Designing a minibinder against a bis(5'-nucleosyl)-tetraphosphatase

The target is a symmetrical bis(5'-nucleosyl)-tetraphosphatase from Chloroflexota, or possibly one domain of it. The binding site spans several helices and loops, where arginines and lysines sit among acidic and hydrophobic residues.

Target sequence: MLSRTGERIADRVGALPEGLRQHIYRVQQVALDLARQHSIEEEKARLGALAHDVARTMNGEELLRNAREFGITVHPVEEKVPILLHGPVGAEILKRMDGLDDQDVYEAVYWHSTAHAGLGPVGKVVFLSDKLDPQKVSRYPFQRELGDLAVKSLDRAIFEFLNRELVSLLQKGSLVHPVEVEARNDLAIKML

Starting minibinder, 91 residues: MIRISRDDVYRIIDDSEDFLTEKGYKRIRKVADRFMEAHKGEEEVDLDAFARYLKRNLAPKDLQKLLKFLRDRKDSSPSGDHANLLRLLQR

Co-folded model of the target and the binder:
């Protein structure tokens, strides 16, 4: 069933705290369902979802150190909010340590927190699935609406999520990562 | 005085679910729910008041686990909410 890379990734996930493992497994099921609905590569979506949070337990100092060691350019927002690096750092760990060589899955892990302008279908599924964990309804109060949109259009669902997130961040005077804005505008341009 | 929305309080609490036991998370969530019910009708609440309520109403074991989560993840929020709550709980 799993490839050698898939087995290594599953072993890595198995070492994570129970709560995070259960989150990952729920996201994996959501990703499978979304991928089927949209005729997107189910096994890639499943693997991206399985792998998306492998660096989630790293603290800010660890994330910054590993990002620099891996040659990841660290944005000033990421210096202040290092958790934004857990996608990029996680993707590099999977590539270097677990033998991940599928670019669709790598991209899905890398950009799962922020989205990205030009994100491919697998990445779109993983991004949305992470927001649609059925145990996280109170974290995203609009989750039912988002799920309904996602069935119809991945792009509209991502656009709606990014709009709501950006409005929330701006209203609080919080830092906004430029990648999120670029991703939102990429979708907005396509919809005009 | 730090004003915080109800949604953002729950964002902090729900972020902790991945790092706590299921039972520990549910106990902490239940205390948060009681605070929010007592402040029904307020769109934003005083984070310091919430911190004081948590200190009074969580068992010491659950408070310790929440503090560890917040220390480990203080840099996890673009808004700084985790760090703010940690600081207030440590006063």
């Amino acid at each position: 069933m799993l490839s050698r890379t898939g087995e290594r990734i599953a072993d890595r996930v198995g070492a994570l705290p129970e709560g995070l493992r259960q989150h990952i497994y729920r996201v994996q099921q959501v990703a499978l369902d979304l991928a089927r609905q949209h005729s997107i590569e189910e096994e890639k979506a499943r693997l991206g979802a399985l792998a998306h949070d492998v660096a989630r337990t790293m603290n800010g100092e660890e994330l910054l150190r590993n990002a620099r060691e891996f040659g990841i350019t660290v944005h000033p927002v990421e210096e202040k909010v290092p958790i934004l690096l857990h996608g990029p750092v996680g993707a590099e760990i999977l590539k270097r340590m677990d033998g991940l060589d599928d670019q669709d899955v790598y991209e899905a892990v890398y950009w799962h927190s922020t989205a990205h302008a030009g994100l491919g279908p697998v990445g779109k599924v993983v991004f949305l699935s992470d927001k649609l964990d059925p145990q996280k309804v109170s974290r995203y109060p609009f989750q039912r609406e988002l799920g309904d949109l996602a069935v119809k259009s991945l792009d509209r669902a991502i656009f709606e999520f990014l709009n709501r997130e950006l409005v929330s961040l701006l209203q609080k005077g919080s830092l906004v990562h430029p990648v999120e804005v670029e991703a939102r505008n990429d979708l907005a341009i396509k919809m005009l | 005085m730090i004003r915080i929305s109800r949604d953002d309080v729950y964002r902090i609490i729900d972020d902790s679910e991945d790092f706590l036991t299921e039972k520990g998370y549910k106990r902490i969530r239940k205390v948060a729910d009681r605070f929010m019910e007592a402040h029904k009708g307020e769109e934003e609440v005083d984070l310091d008041a919430f911190a004081r309520y948590l200190k009074r109403n969580l068992a010491p074991k659950d408070l310790q686990k929440l503090l560890k989560f917040l220390r480990d993840r203080k840099d996890s929020s673009p808004s700084g909410d985790h760090a703010n709550l940690l600081r207030l709980l440590q006063r």

All structures and binding outcomes here are computed predictions, not measurements. Each design in this ranked series is made from, and compared with, the best one so far, called the reference. Substitutions always refer to the binder.

Is F19M an upgrade or a downgrade? Binder F19, in the first helix, rests against target R56 and T57. The prediction is a sideways move, so the start remains the reference. Methionine keeps only the T57 contact, suggesting that the aromatic ring is dispensable.

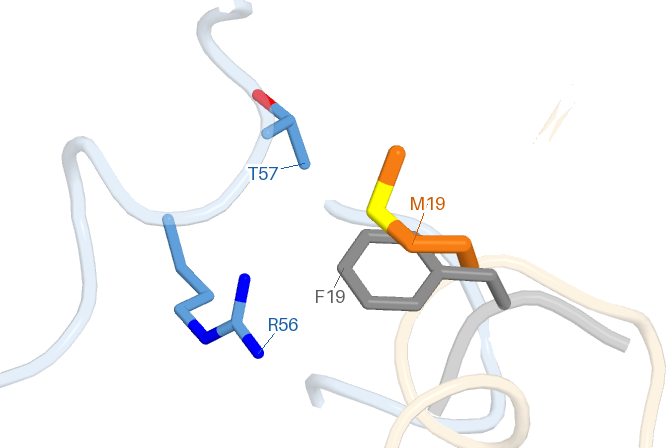
F19M beside target R56 and T57, with the old side chain gray, the new one orange and target residues blue. The close-ups each come from a single predicted structure, whose polar contacts are dashed; the discussion ignores those that don't recur across predictions.

Would D15A+D18K be a favourable change? Binder D15 forms a salt bridge with target R139, while binder D18 pairs with target R56 and K136 and touches target L20 and H23. The change is predicted to be strongly unfavourable. No reliable binding pose emerges, plausibly because one negative charge is removed and another reversed beside basic residues.

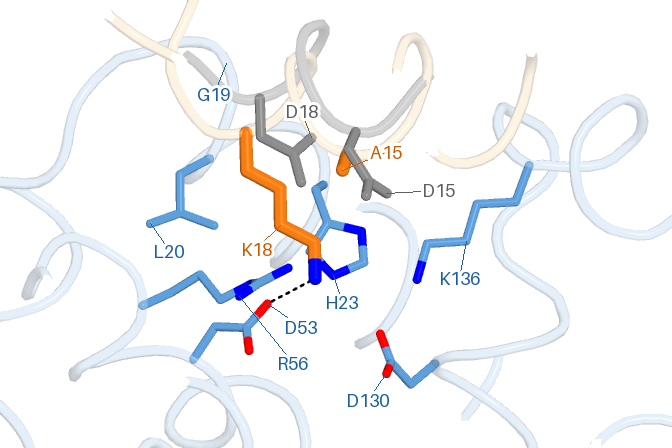
D15A+D18K, with target residues including L20, H23, R56 and K136.

Does D18H alone, replacing that partner of target R56 and K136, undermine what the reference does well? Yes, predicted binding is worse, and the binder's placement becomes uncertain. A mostly neutral histidine probably cannot replace the aspartate's salt bridges.

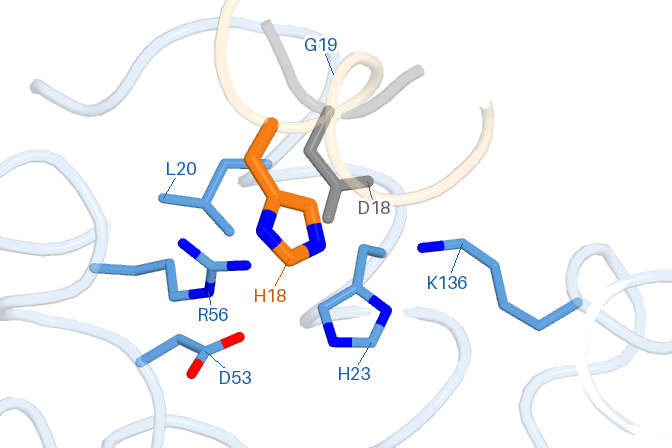
D18H near target L20, H23, R56 and K136.

Is binding preserved in D15E+P78N? Binder D15 pairs with target R139, and the binder's loop residue P78 lies against target V81 and L169. Predicted binding is essentially preserved, and the reference stays. Glutamate pairs with target R56 instead, while asparagine touches target S174 and L175 and hydrogen bonds to the latter's backbone. The new contacts seem about as useful as the old.

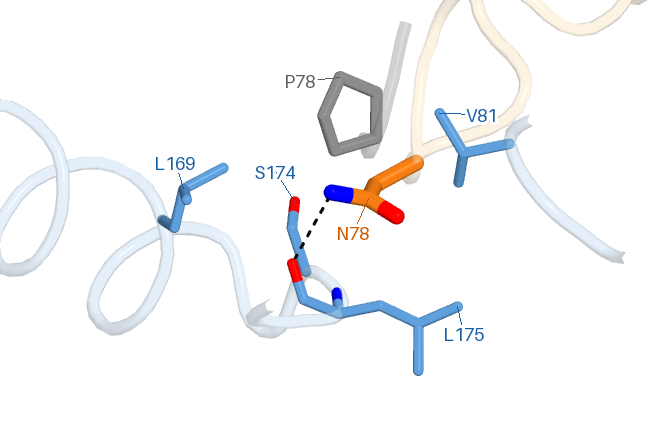
P78N among target V81, L169, S174 and L175.

Is E22V a step up or down? Binder E22, in the second helix, has no consistent contact with the target. It is a predicted step up, and this design becomes the reference. Valine sits against target E18 and makes a backbone hydrogen bond to it. Swapping an acid for a small nonpolar group likely lets the helix approach that glutamate without repulsion.

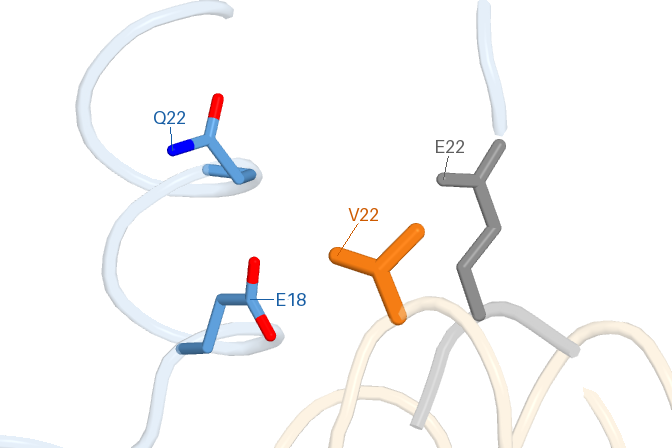
E22V beside target E18 and Q22.

Does D18Q favour binding? In the reference, binder D18 touches target L20 and pairs with target R56 and K136, but also lies near the like-charged target D53. No, predicted binding is far worse, with no dependable pose. The salt bridges apparently matter more than any repulsion a neutral amide relieves.

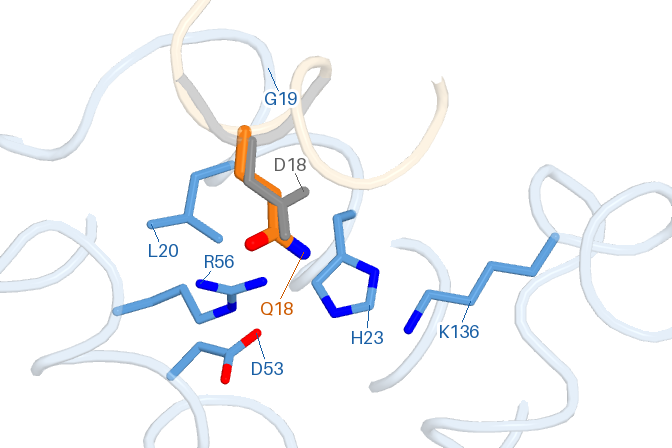
D18Q near target L20, D53, R56 and K136.

Does L20R undercut the reference? Binder L20 sits in a loop, its backbone hydrogen bonded to that of target G19. Yes, predicted binding drops sharply, and the binder cannot be placed with confidence. Arginine could make the same backbone bond, so the trouble may be its length or its charge near target R26 and K136.

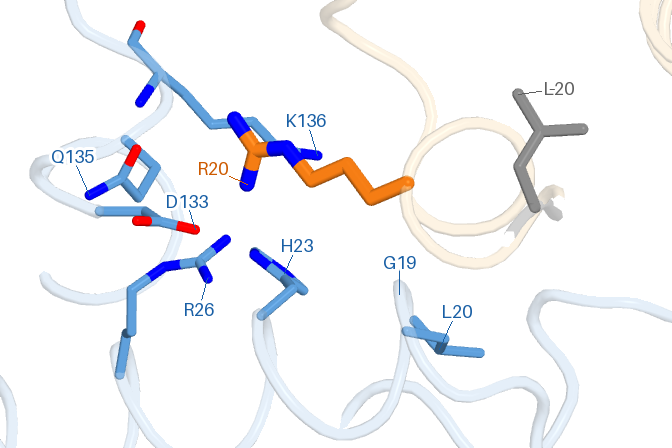
L20R laid onto the reference pose, near target G19, H23, R26 and K136.

Does binding hold up in R11I+D75R? Binder R11 pairs with target E165 and lies against target R139, while binder D75 only grazes target K80, V81 and P82. No, predicted binding is greatly reduced, with no trustworthy pose. Losing the salt bridge or adding positive charge near target K80 could each be responsible.

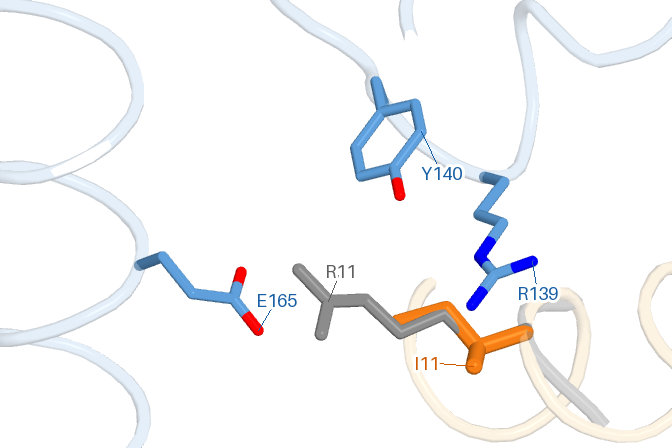
R11I laid onto the reference pose, beside target R139, Y140 and E165.

Is E17L+D18Y an upgrade or a downgrade? Binder E17 touches target G19 and pairs with target R26 and K136, and binder D18 pairs with target R56 and K136. It is a large predicted downgrade, again without a clear pose. Neither replacement can form salt bridges, though losing D18 might be enough to explain the result.

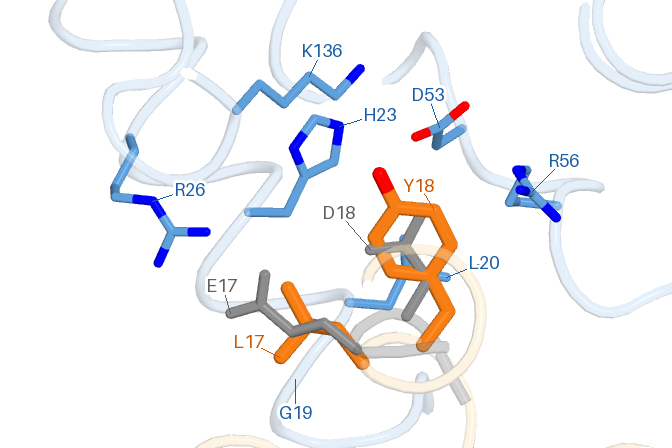
E17L+D18Y, with target residues including G19, R26, R56 and K136.

Is L20M+R73F a favourable pairing? Binder L20 bonds to target G19 through its backbone. The binder's loop residue R73 hydrogen bonds to the backbone of target R56, T57 and M58, close to R56's positive charge. Yes, the prediction is favourable, and both substitutions enter the reference. Methionine keeps the backbone bond, phenylalanine lies against target T57, M58 and N59, and binder V22 now also reaches target Q22. Trading charge repulsion for packing is a plausible benefit, but neither substitution is tested alone.

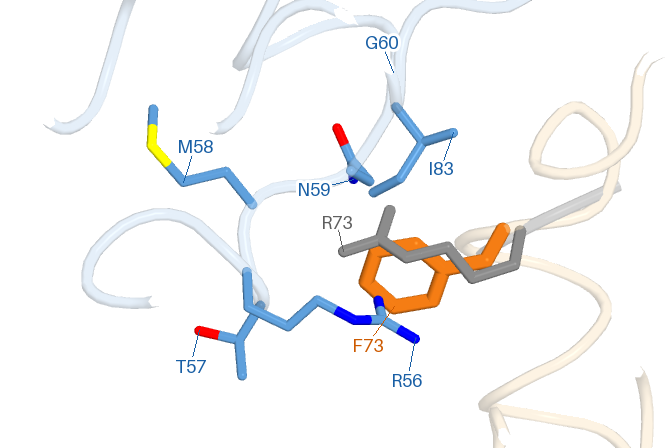
R73F beside target R56, T57, M58 and N59.

Does E17D undermine the new reference, where binder E17 touches target G19 and pairs with target R26? Yes, the modelled loss is large. Aspartate pairs with target K136 instead, and binder V22 loses touch with target Q22. With the charge unchanged, glutamate's extra reach appears to be what matters.

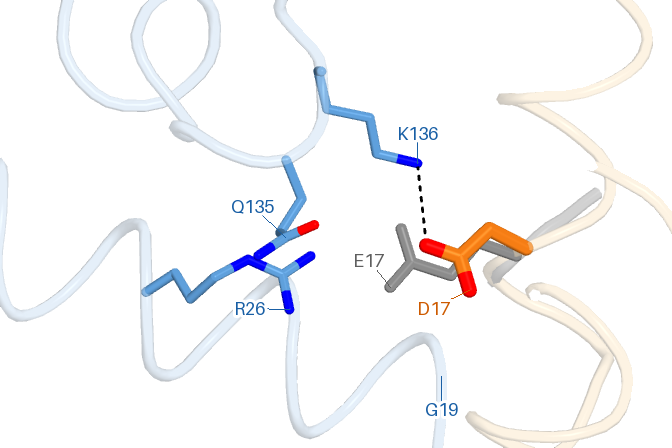
E17D among target G19, R26, Q135 and K136.

Is binding maintained in F19Y+V22E? Here binder F19 just brushes target P17, and binder V22 contacts target E18 and Q22. No, predicted binding is much reduced. Tyrosine gains hydrogen bonds to target R56, but the restored glutamate sits near the negative target E18. That repulsion fits the earlier E22V result, although tyrosine may share the blame.

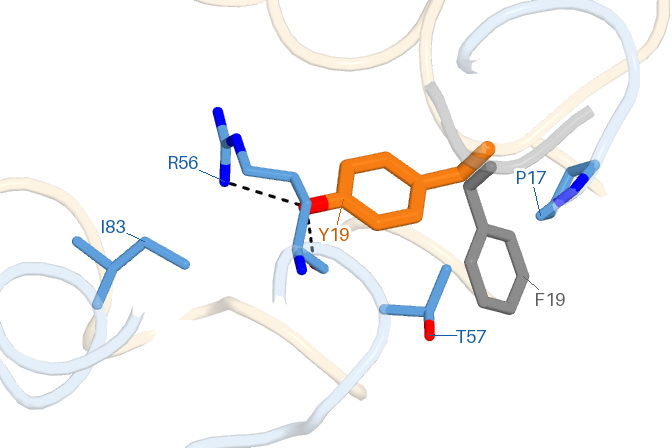
F19Y near target P17, R56, T57 and I83.

Is V22H, replacing the same valine against target E18 and Q22, a gain or a loss? It is a large predicted loss. Histidine finds no lasting contact, and binder E17 loses target G19 and R26. Simply avoiding negative charge at this position seems insufficient, and valine's compact, nonpolar shape probably counts too.

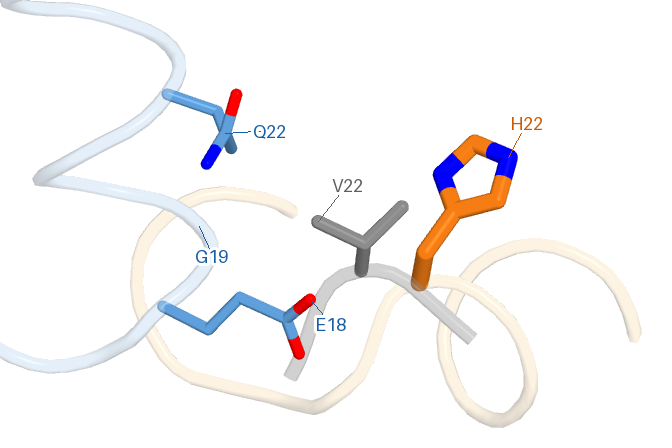
V22H beside target E18, G19 and Q22.

Would E17R, changing the binder's partner for target G19 and R26, be favourable? No, it is predicted to be very unfavourable. Arginine touches target Q135 and bonds to its backbone, but likely repels the nearby target R26. Binder D18 also loses its salt bridge to target R56.

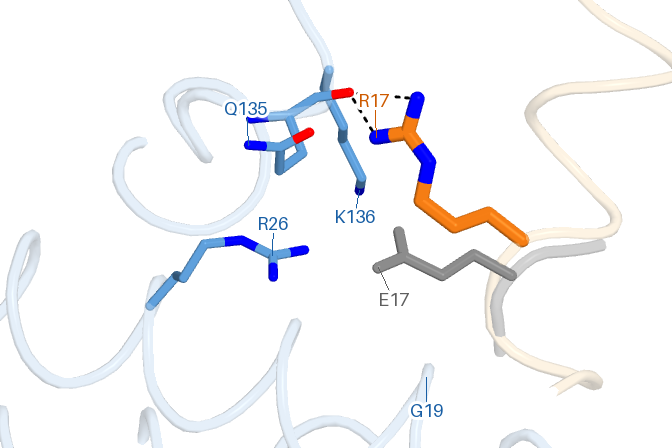
E17R among target G19, R26, Q135 and K136.

Does F19Q+S76F work against the reference? Binder F19 lightly touches target P17, and the binder's loop residue S76 rests on target I83. Yes, computed binding is far worse. Glutamine bonds to the backbone of target R56, and phenylalanine contacts target R56 and I83. These contacts do not explain the drop.

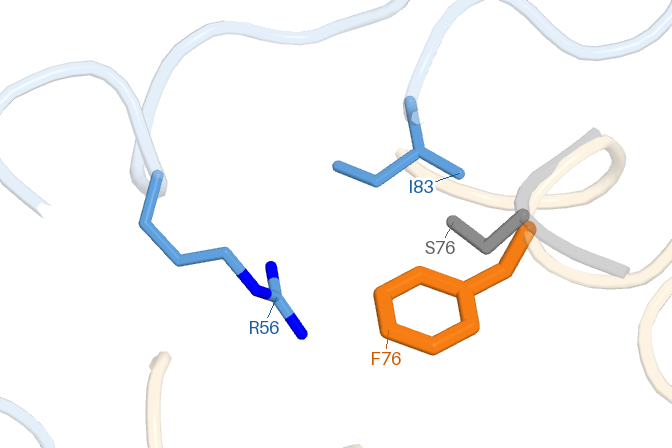
S76F beside target R56 and I83.

Is binding preserved with D75P, at a binder loop position that only skims target K80, V81 and P82? No, predicted binding is reduced. Proline hardly meets target V81, and binder F73 loses its contacts with target T57, M58 and N59. Proline's restricted backbone may reshape the loop and pull the phenylalanine away.

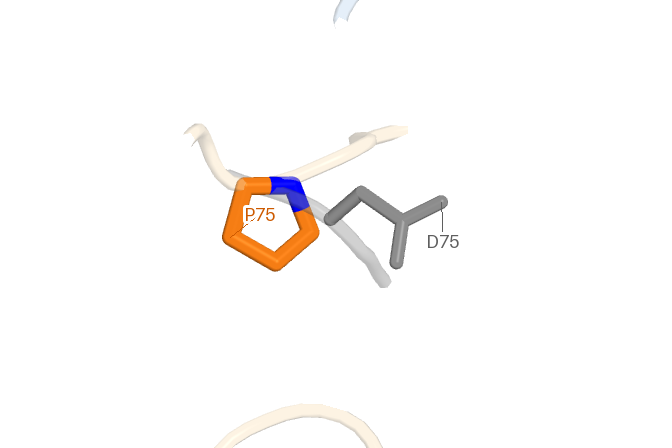
D75P, with the reference binder laid onto the new pose.

Is D15E on its own an upgrade or a downgrade? Binder D15 pairs with target R139. The prediction is neither, so the reference is unchanged. Glutamate again pairs with target R56, suggesting that either acid can find a basic partner here.

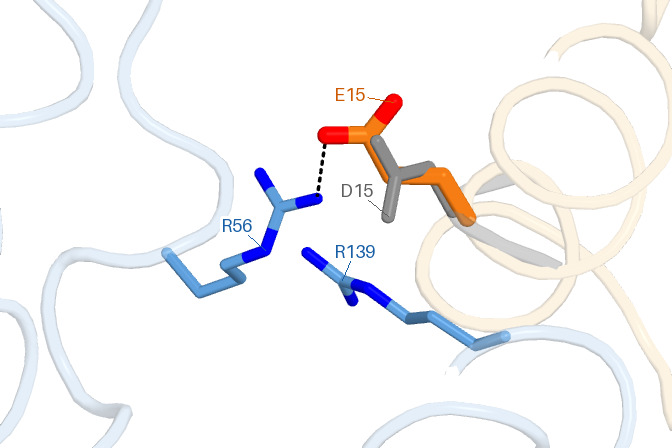
D15E with target R56 and R139.

Is D7P a favourable change? Binder D7, in the first helix, makes only glancing contact with target S138 and P141. Yes, it is predicted to be strongly favourable, and it joins the reference. Proline settles against target R139 and P141. Its ring probably offers a better packing surface, and it may also steady the beginning of the helix.

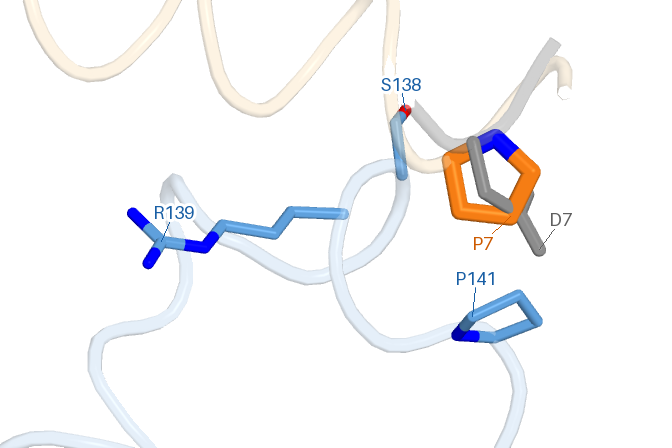
D7P beside target S138, R139 and P141.

The best design overall is D7P+L20M+E22V+R73F. Its predicted binding ranks far above the start's, and its interface is modelled with confidence.

Final sequence: MIRISRPDVYRIIDDSEDFMTVKGYKRIRKVADRFMEAHKGEEEVDLDAFARYLKRNLAPKDLQKLLKFLRDFKDSSPSGDHANLLRLLQR

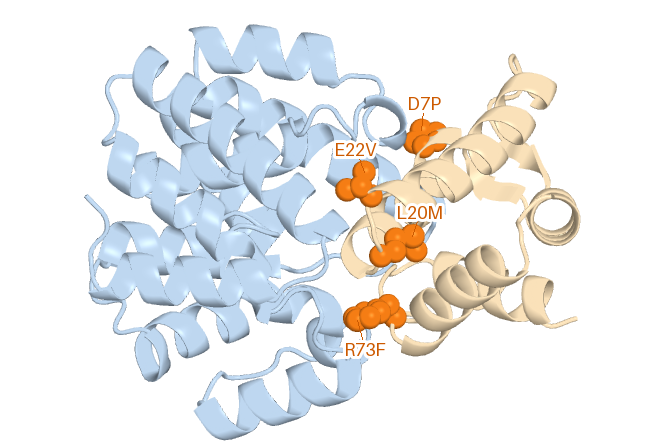
The final complex, with the target pale blue, the binder pale orange and side chains that differ from the start as orange spheres.

Against this target, the predictions favour a first helix that presents acids to the basic patch. Binder position 18 wants aspartate, facing target R56, and position 17 wants glutamate, long enough to reach target R26. Position 15 accepts either acid. Binder R11 supplies a complementary charge for target E165, though its contribution is never isolated.

Around those charges, the predictions favour nonpolar packing: proline at binder position 7 against target R139 and P141, and valine at position 22 against target E18 and Q22. Phenylalanine at position 73, lying on target T57 to N59, is favoured together with methionine at position 20. The changes to avoid are neutralising or reversing the acids at binder positions 17 and 18, shortening 17, and placing arginine at 20, glutamate or histidine at 22, or proline at 75.